# Designing a nanobody against ZapA

The target is ZapA from Hyphomicrobiales, a bacterial cell division protein. The site is a helical surface where hydrophobic and charged side chains lie close together.

Target sequence: MPEITVTIAGKPYRMACGEGEEQHLMALAADFDRRITALKQHFGEVGDNRLLIMAALTVADDLAEARRQTADAHKQIEQLQAAEQQVTQRTSEAEADLAERIESAAAVVERMVDMLTQPARAD

Starting nanobody: QVQLQESGGGLVQAGGSLRLSCAVSGSISNPPELDWYRQAPGKQRELVASLLSTIFPYYADSVKGRFTITRDNAKNTVYLQMNSLKPEDTAVYYCHAYPIDVGGGGESYDYWGQGTQVTVSS

Predicted complex (target, then binder):
Amino acid sequence: MPEITVTIAGKPYRMACGEGEEQHLMALAADFDRRITALKQHFGEVGDNRLLIMAALTVADDLAEARRQTADAHKQIEQLQAAEQQVTQRTSEAEADLAERIESAAAVVERMVDMLTQPARAD
Amino acid sequence: QVQLQESGGGLVQAGGSLRLSCAVSGSISNPPELDWYRQAPGKQRELVASLLSTIFPYYADSVKGRFTITRDNAKNTVYLQMNSLKPEDTAVYYCHAYPIDVGGGGESYDYWGQGTQVTVSS
């Protein structure tokens, strides 16, 4: 079923589409038609071609805004990932430092034990 | 599902200004059409301003030049800046959204806020 009919500004258009894309194309056409209807209600009879161009421009504007929001979201993801890496690095460094301090303290205790339990001289 | 919460209404003297806010919540893949309507007692609800897109804002003749509709997409909020208010602007102001469900094939619904009272004293 490679062809559907959509209605835009009261006129039917037959359009070919990929298999399985029929509902998607119908939804896009309905969305576009609603834009034209709203523009006509707001601005009156400005001509069919002008209404189509205005509707297309509103879609282009929405796309531009969506691209800005996507770019901003990606930037925030990068910032959060960088912050997470810094926390992980500092945690690893703190753990290594603690381990070093524990080893140093254990070495001191070991020396103290050795001093207190040093065998007497044979002689 | 979309929910609308208006704020910013109140009592103001003629010639004054108010800014109404409408917070839009819910999951929306595309910006919806966002409008302001008003209804004075005993009258039908009338369209005041509409943002199908920021490049073609619409205003009713009675408010043109005095009211400005804007949108802050980061906050999902639409505003109505009302300047040079007149007693005839007294009404309940409603936020209205018409979400567009691109790619889903689902039906679109009108969404209305509860309204905020604006009273302009002479």
């Amino acid at each position: 079923m490679p062809e559907i009919t959509v209605t835009i500004a009261g006129k039917p258009y037959r359009m070919a589409c990929g298999e399985g894309e029929e509902q998607h194309l119908m939804a896009l056409a309905a969305d576009f038609d609603r834009r034209i209807t709203a523009l006509k209600q707001h601005f009156g009879e400005v001509g069919d071609n002008r209404l189509l161009i205005m509707a297309a421009l509103t879609v282009a504007d929405d796309l531009a805004e969506a691209r800005r929001q996507t770019a901003d979201a990606h930037k925030q993801i990068e910032q959060l990932q960088a912050a997470e890496q810094q926390v992980t690095q500092r945690t690893s460094e703190a753990e290594a430092d603690l381990a070093e301090r524990i080893e140093s303290a254990a070495a001191v205790v070991e020396r103290m034990v050795d001093m207190l339990t040093q065998p007497a001289r044979a002689d | 599902q979309v929910q609308l919460q208006e704020s910013g209404g109140g009592l103001v003297q003629a010639g004054g200004s108010l800014r109404l806010s409408c917070a839009v919540s819910g999951s929306i893949s595309n910006p919806p059409e966002l409008d302001w309507y008003r209804q004075a007692p005993g009258k039908q609800r009338e369209l005041v301003a509409s943002l199908l897109s920021t490049i073609f804002p619409y205003y009713a003749d009675s408010v043109k030049g005095r009211f400005t509709i804007t949108r802050d997409n980061a906050k999902n909020t639409v505003y109505l800046q009302m300047n040079s208010l007149k007693p005839e602007d007294t009404a309940v102001y409603y936020c209205h959204a018409y979400p567009i469900d691109v790619g889903g094939g689902g039906e679109s619904y009108d969404y209305w806020g509860q309204g905020t009272q604006v009273t302009v004293s002479s």

Numbering runs sequentially along each chain, without an antibody scheme. Target residues are always labelled as such; all others are the nanobody's. At the start, CDR2 lies along target R35, L39, H42, F43, M54, L57, T58 and D61. CDR1 meets target D62, CDR3 meets target L28, D31 and R34, and framework N73 hydrogen-bonds to target E65.

All structures and binding changes here are computer predictions, not laboratory measurements. Each mutant is built on, and compared with, the best design so far: the incumbent.

## Mutant 1

What does P32I/L52H/V102I do? P32 in CDR1 has no lasting contact, L52 in CDR2 rests on target R35, L39 and T58, and V102 in CDR3 on target L28 and D31.

Result: The mutant is predicted to strengthen binding and becomes the incumbent. I32 reaches target R35, and I102 keeps valine's partners. H52 lies against target A38 and L39 and hydrogen-bonds to target H42, while S53 gains a hydrogen bond to target D62. The added packing and polar bonds probably help, though no single substitution can be credited.

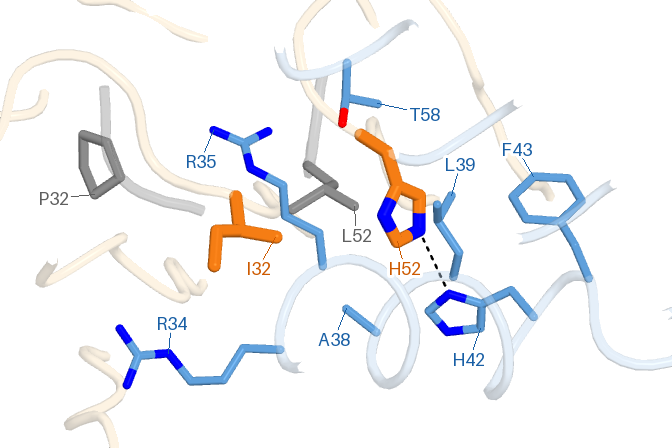
L52H and P32I near target R35, A38, L39 and H42, with old side chains gray, new ones orange and target residues blue. In every panel, a dashed line is a polar contact in that particular model; the text counts only contacts that most of the models share.

## Mutant 2

How does I32R/S50L fare? I32 leans on target R35, and S50 only grazes target H42.

Result: It comes out behind in the prediction. L50 now packs against target H42, but R32, while touching target D62, brings its positive charge close to target R35. Repulsion is a plausible cause.

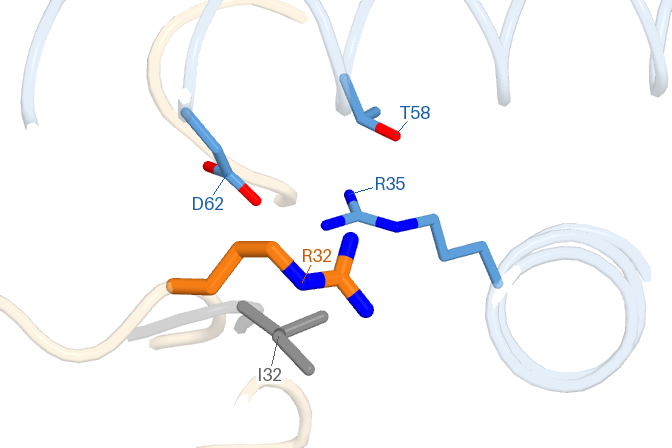
I32R near target R35 and D62, with the old binder overlaid on the new pose.

## Mutant 3

What follows from I55N/P57F in CDR2? I55 sits against target L57, T58 and D61, while P57 brushes target F43.

Result: The pair is predicted to weaken binding sharply, leaving no reliable pose. Asparagine may be too polar for isoleucine's place, and removing proline may loosen the loop.

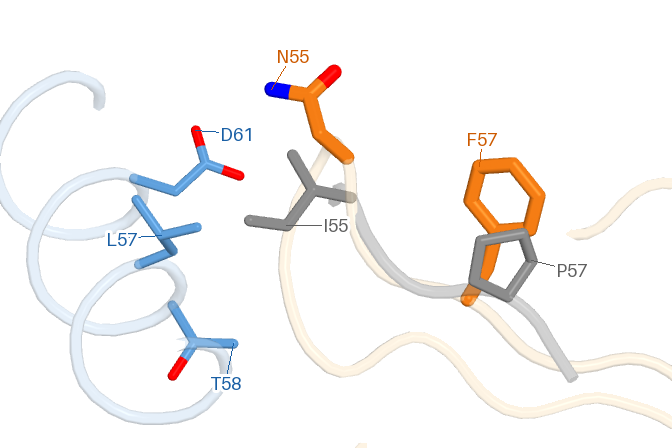
I55N and P57F with target L57, T58 and D61.

## Mutant 4

What about H52R/Y98D/I100V? H52 contacts target A38 and L39 and bonds to target H42. In CDR3, Y98 skims target R34 and I100 rests on target D31.

Result: It ranks far worse, and the model cannot place it with confidence. A long, charged arginine may fit poorly in histidine's space, but the CDR3 substitutions could also contribute.

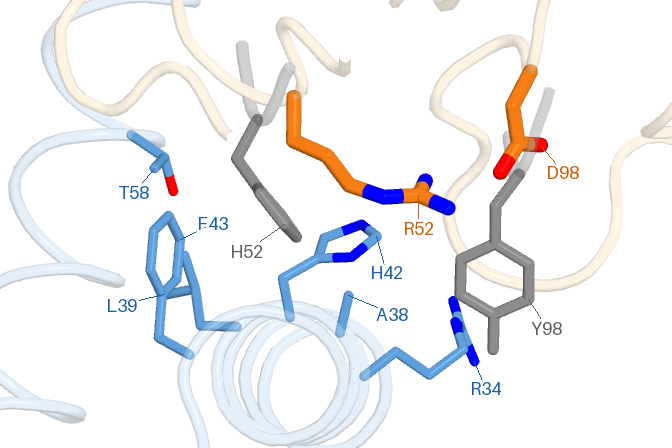
H52R and Y98D with target R34, A38, L39 and H42.

## Mutant 5

What does I55R/Y58L/Y98W do? I55 covers target L57, T58 and D61, Y58 lies on target H42 and F43, and Y98 is just within reach of target R34.

Result: The prediction puts it far behind, with no dependable pose. Arginine could in principle pair with target D61, but losing compact hydrophobic packing at 55 may matter more. The other two substitutions cloud that reading.

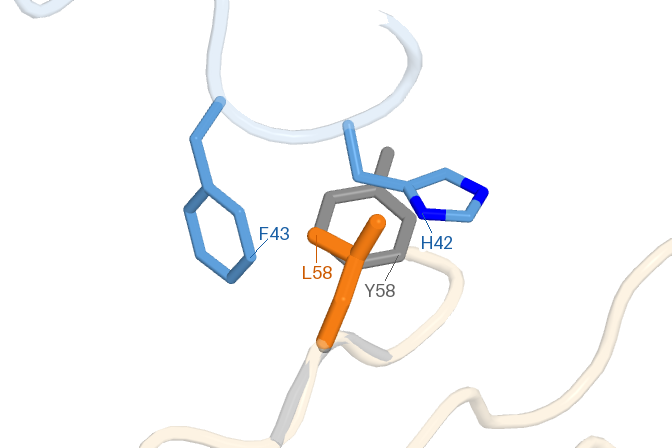
Y58L beside target H42 and F43, overlaid on the incumbent's pose.

## Mutant 6

How does I100L/D101F in CDR3 compare? I100 packs against target D31, which D101 scarcely touches.

Result: This mutant is predicted to be harmful. F101 settles on target D31, but L100 only grazes target D31, R34, R35 and A38. I102 also leaves target D31, and N30 leaves target D62. The new aromatic contact apparently does not repay the looser packing around it.

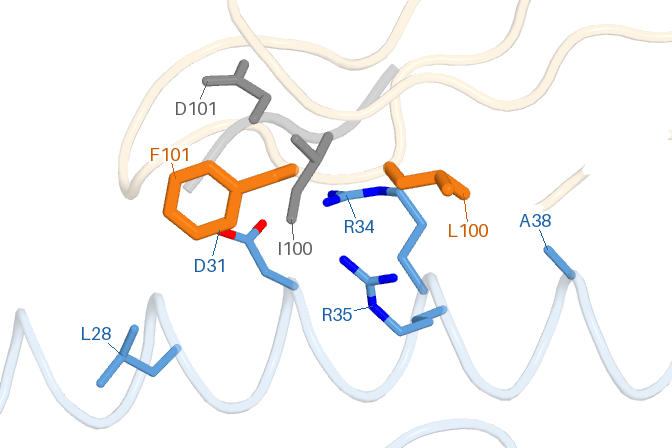
I100L and D101F near target D31, R34, R35 and A38.

## Mutant 7

What happens with T54L/F56L/I100L? T54 hydrogen-bonds to target D61 through both backbone and side chain. F56 nestles among target F43, M54, L57 and T58, and I100 meets target D31.

Result: The set is predicted to be strongly deleterious, and no credible pose emerges. I100L still allowed a pose in mutant 6, so suspicion falls on CDR2, which loses both a hydroxyl and an aromatic ring.

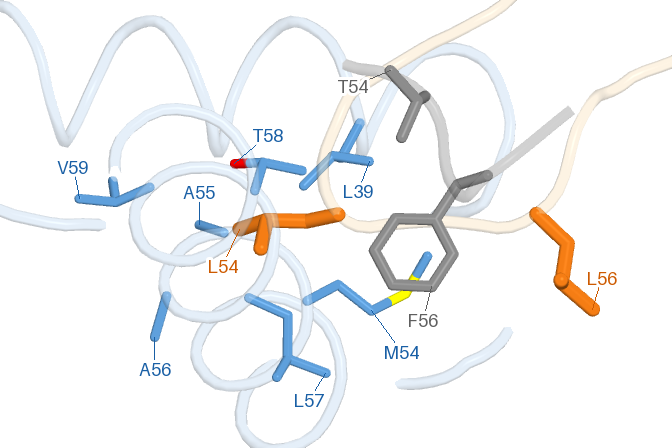
F56L and T54L near target M54, L57 and T58, overlaid on the incumbent's pose.

## Mutant 8

How does F56V/Y58L fare? F56 occupies the patch formed by target F43, M54, L57 and T58, and Y58 adjoins it on target H42 and F43.

Result: Predicted binding weakens greatly, with no trustworthy placement. Both replacements are hydrophobic, but they probably cannot cover the surface that the rings did.

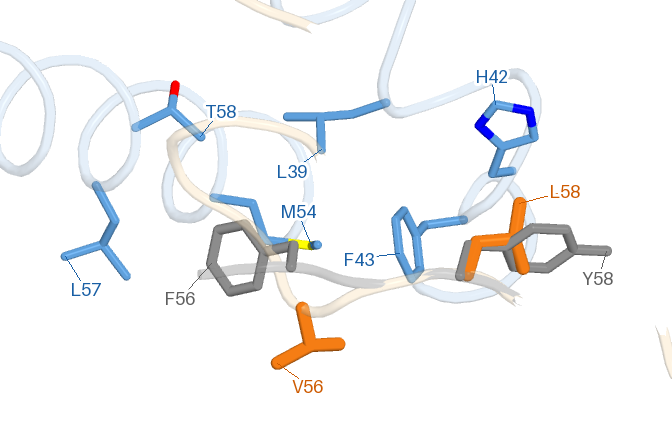
F56V and Y58L near target H42, F43, M54 and L57, overlaid on the incumbent's pose.

## Mutant 9

What follows from H52L/T54V? H52 hydrogen-bonds to target H42, and T54 to target D61.

Result: The mutant ranks far worse and has no well-defined pose. Leucine at 52 was workable in the starting design, which points toward T54V or the combination. Valine has threonine's shape but no hydroxyl to offer the carboxylate.

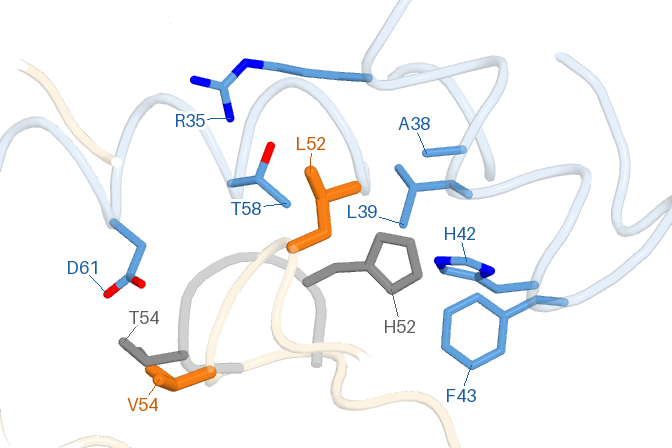
H52L and T54V with target L39, H42 and D61.

## Mutant 10

What does S53G/I55A/Y58F do? S53 hydrogen-bonds to target D62 and the backbone of target T58. I55 contacts target L57, T58 and D61, and Y58 contacts target H42 and F43.

Result: It is predicted to weaken binding. F58 keeps tyrosine's partners, but G53 only brushes target D61 and A55 has no lasting contact. Trimming those two side chains is the likelier cost.

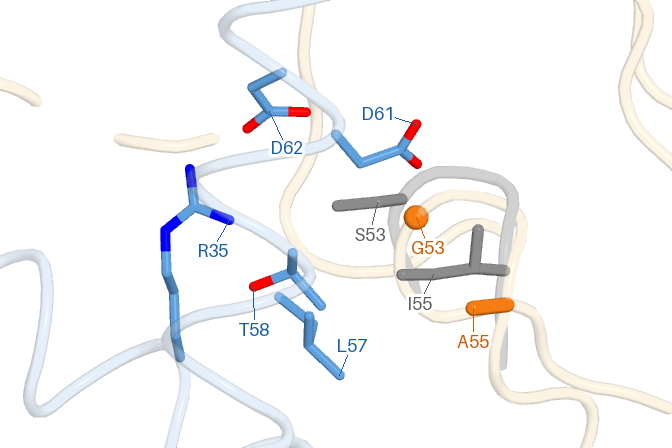
S53G and I55A near target L57, T58, D61 and D62.

## Mutant 11

What about H52L/I100R/S108W? H52 bonds to target H42, I100 rests on target D31, and S108 in CDR3 hydrogen-bonds to target R34.

Result: It comes out behind in the prediction, and the pose shifts. L52 returns to target R35 and L39, and W108 reaches target A27 and A30. R100 forms a salt bridge with target D31 but sits near the positive target R35. E33 pairs with target R34, while I32 loses target R35. The new salt bridges apparently do not offset the repulsion and lost contacts.

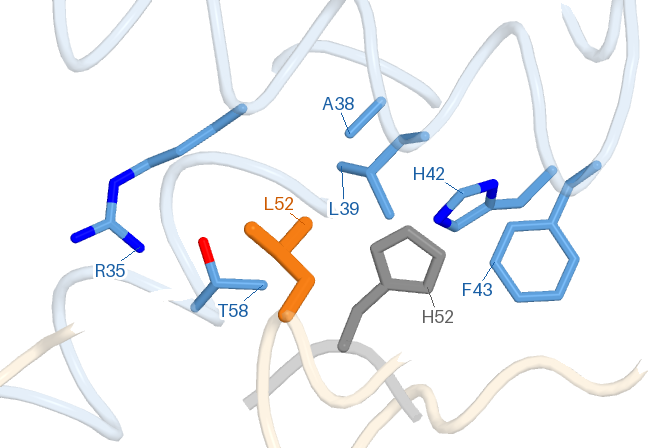
H52L with target R35, L39 and H42.

## Mutant 12

How does T54N/Y58N compare? T54 bonds to target D61, and Y58 lies against target H42 and F43.

Result: The pair is predicted to be neutral, so the incumbent stays. N54 retains only the backbone bond to target D61. N58 touches target F43 and hydrogen-bonds to the backbone of target H42. That new bond may offset the losses, and it suggests that 58 does not require a ring.

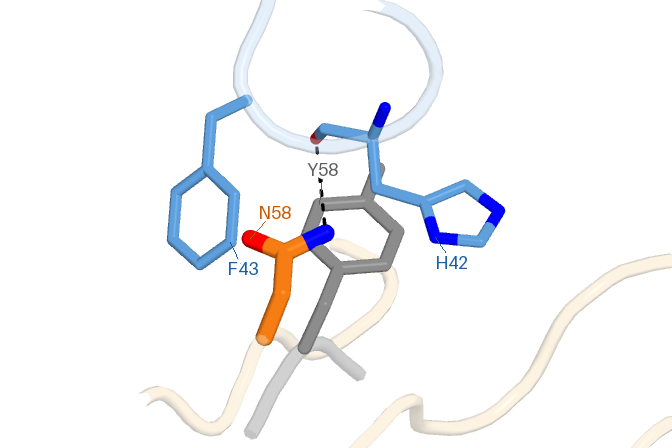
Y58N beside target H42 and F43.

## Mutant 13

What happens with T54S/I100V/S108A? T54 bonds to target D61, I100 packs against target D31, and S108 bonds to target R34.

Result: These substitutions are predicted to be beneficial, and all carry forward in the new incumbent. S54 preserves threonine's hydrogen bonding, V100 stays on target D31, and A108 replaces a hydrogen bond with packing on target R34. Smaller side chains may seat more easily, but the contacts do not clearly explain the gain.

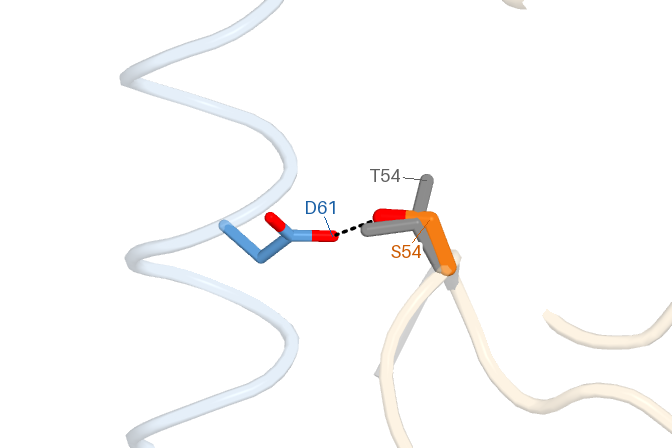
T54S beside target D61.

## Mutant 14

What does S53H/F56M/I102Y do? S53 bonds to target T58 and D62, F56 sits among target F43, M54, L57 and T58, and I102 now has no persistent contact.

Result: The mutant is predicted to be very harmful, with no reliable pose. Histidine may crowd serine's space, and flexible methionine may be a poor stand-in for a flat ring.

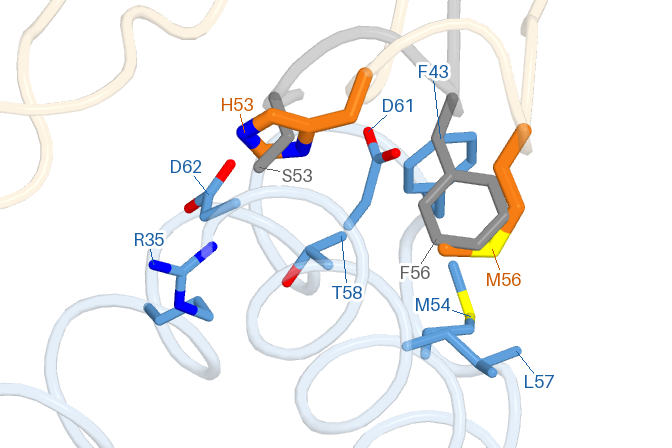
F56M and S53H near target F43, M54, T58 and D62.

## Mutant 15

How does F56S/A108G fare? F56 contacts target F43, M54, L57 and T58, and A108 touches target R34.

Result: It falls far behind in the prediction, and its placement is uncertain. Serine would leave the hydrophobic patch largely bare, probably a greater loss than alanine's methyl group.

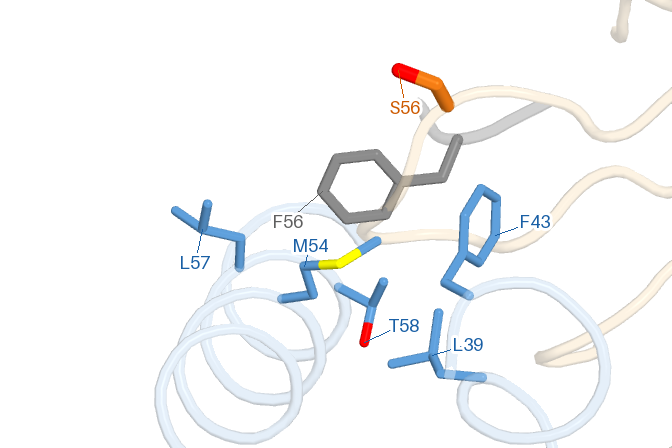
F56S near target F43, M54, L57 and T58, overlaid on the incumbent's pose.

## Mutant 16

What follows from V100I/I102K? V100 rests on target D31, while I102 has no regular partner.

Result: It ranks about the same, and the incumbent stays. I100 only skims target D31, R35 and D62. K102 finds no stable contact, so its charge probably contributes little.

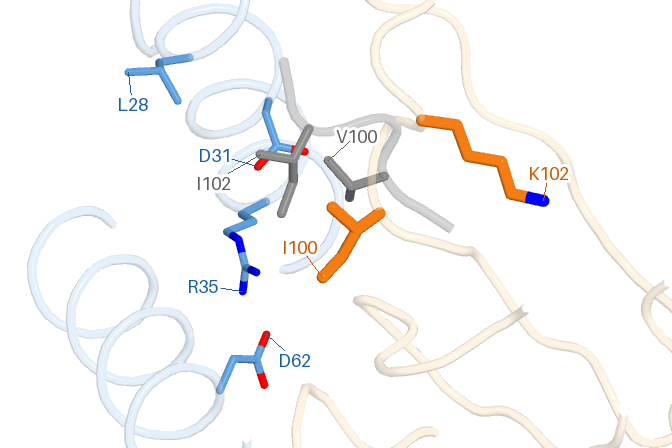
V100I and I102K with target L28, D31, R35 and D62.

## Mutant 17

What about P31I/P99V? Neither proline, in CDR1 and CDR3 respectively, holds a contact with the target in the incumbent.

Result: The pair is predicted to be helpful and becomes the incumbent. I31 only grazes target D62, and V99 has no lasting contact. Their neighbours gain, however: Y98 meets target A38, V100 meets target R34, and I102 meets target A27. Removing the prolines may let the loops settle closer.

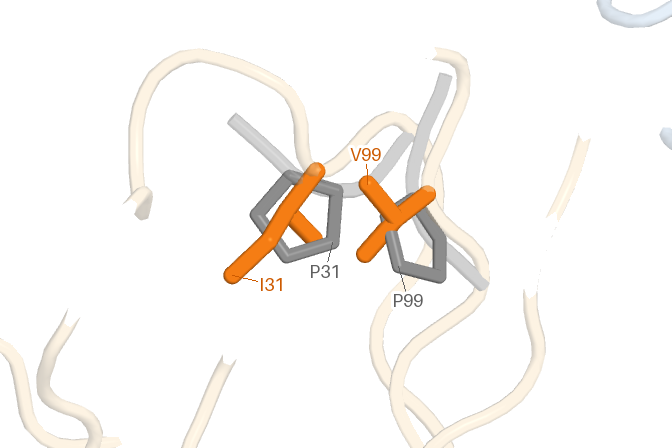
P31I and P99V, with no target residue close enough to be drawn.

## Mutant 18

What does S53P/F56L do? S53 hydrogen-bonds to target T58 and D62, and F56 packs against target F43, M54, L57 and T58.

Result: It ranks far worse, without a credible pose. Proline removes serine's hydrogen-bond donors and constrains the backbone, while leucine again replaces the ring. Either could be responsible.

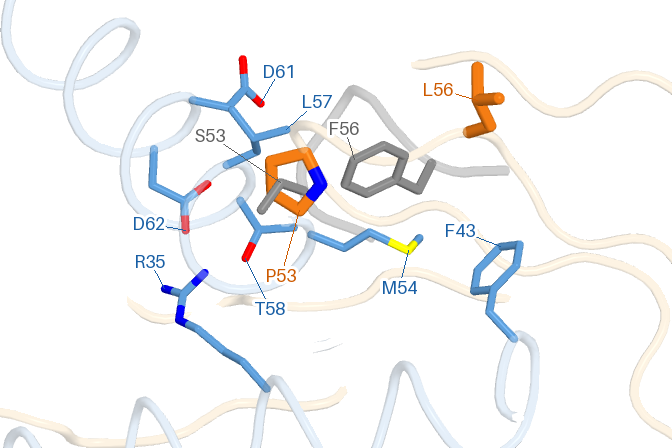
F56L and S53P near target F43, M54, T58 and D62, overlaid on the incumbent's pose.

## What this target wants from a binder

The best design is mutant 17, carrying P31I/P32I/L52H/T54S/P99V/I100V/V102I/S108A. It ranks far better than the start, though its predicted interface is only moderately confident.

Final nanobody: QVQLQESGGGLVQAGGSLRLSCAVSGSISNIIELDWYRQAPGKQRELVASLHSSIFPYYADSVKGRFTITRDNAKNTVYLQMNSLKPEDTAVYYCHAYVVDIGGGGEAYDYWGQGTQVTVSS

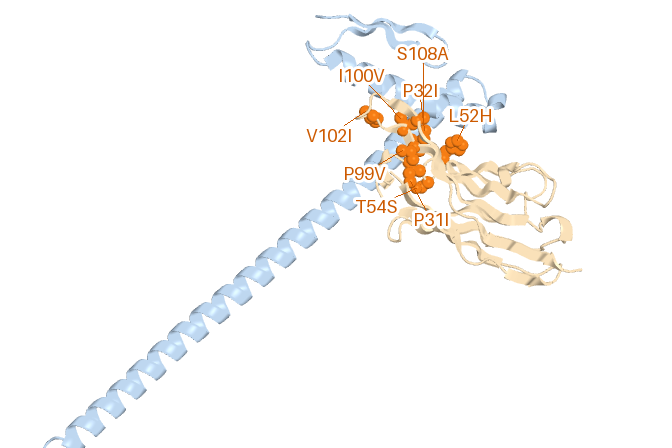
The final complex, with the target pale blue, the binder pale orange and side chains that differ from the start as orange spheres.

The predictions favor an interface centered on CDR2, with F56 on target F43, M54, L57 and T58 and hydrophobic I55 beside it. Every mutant replacing F56 loses its pose, although none changes that position alone. Around this core they favor small hydrogen-bonding side chains: S53 for target T58 and D62, and S54 for target D61. H52 and Y58 engage target H42, with asparagine a possible alternative at 58. Framework N73 retains its bond to target E65.

Beyond CDR2, the predictions favor modest nonpolar side chains: I32 on target R34 and R35, V100 on target D31 and R34, I102 on target A27, L28 and D31, and A108 on target R34. They also favor replacing the prolines at 31 and 99 together.

They disfavor arginine near target R35, aliphatic side chains at 54, small or polar ones at 55, and losing either the serine at 53 or the ring at 56. Because every mutant combines substitutions, these preferences remain inferences.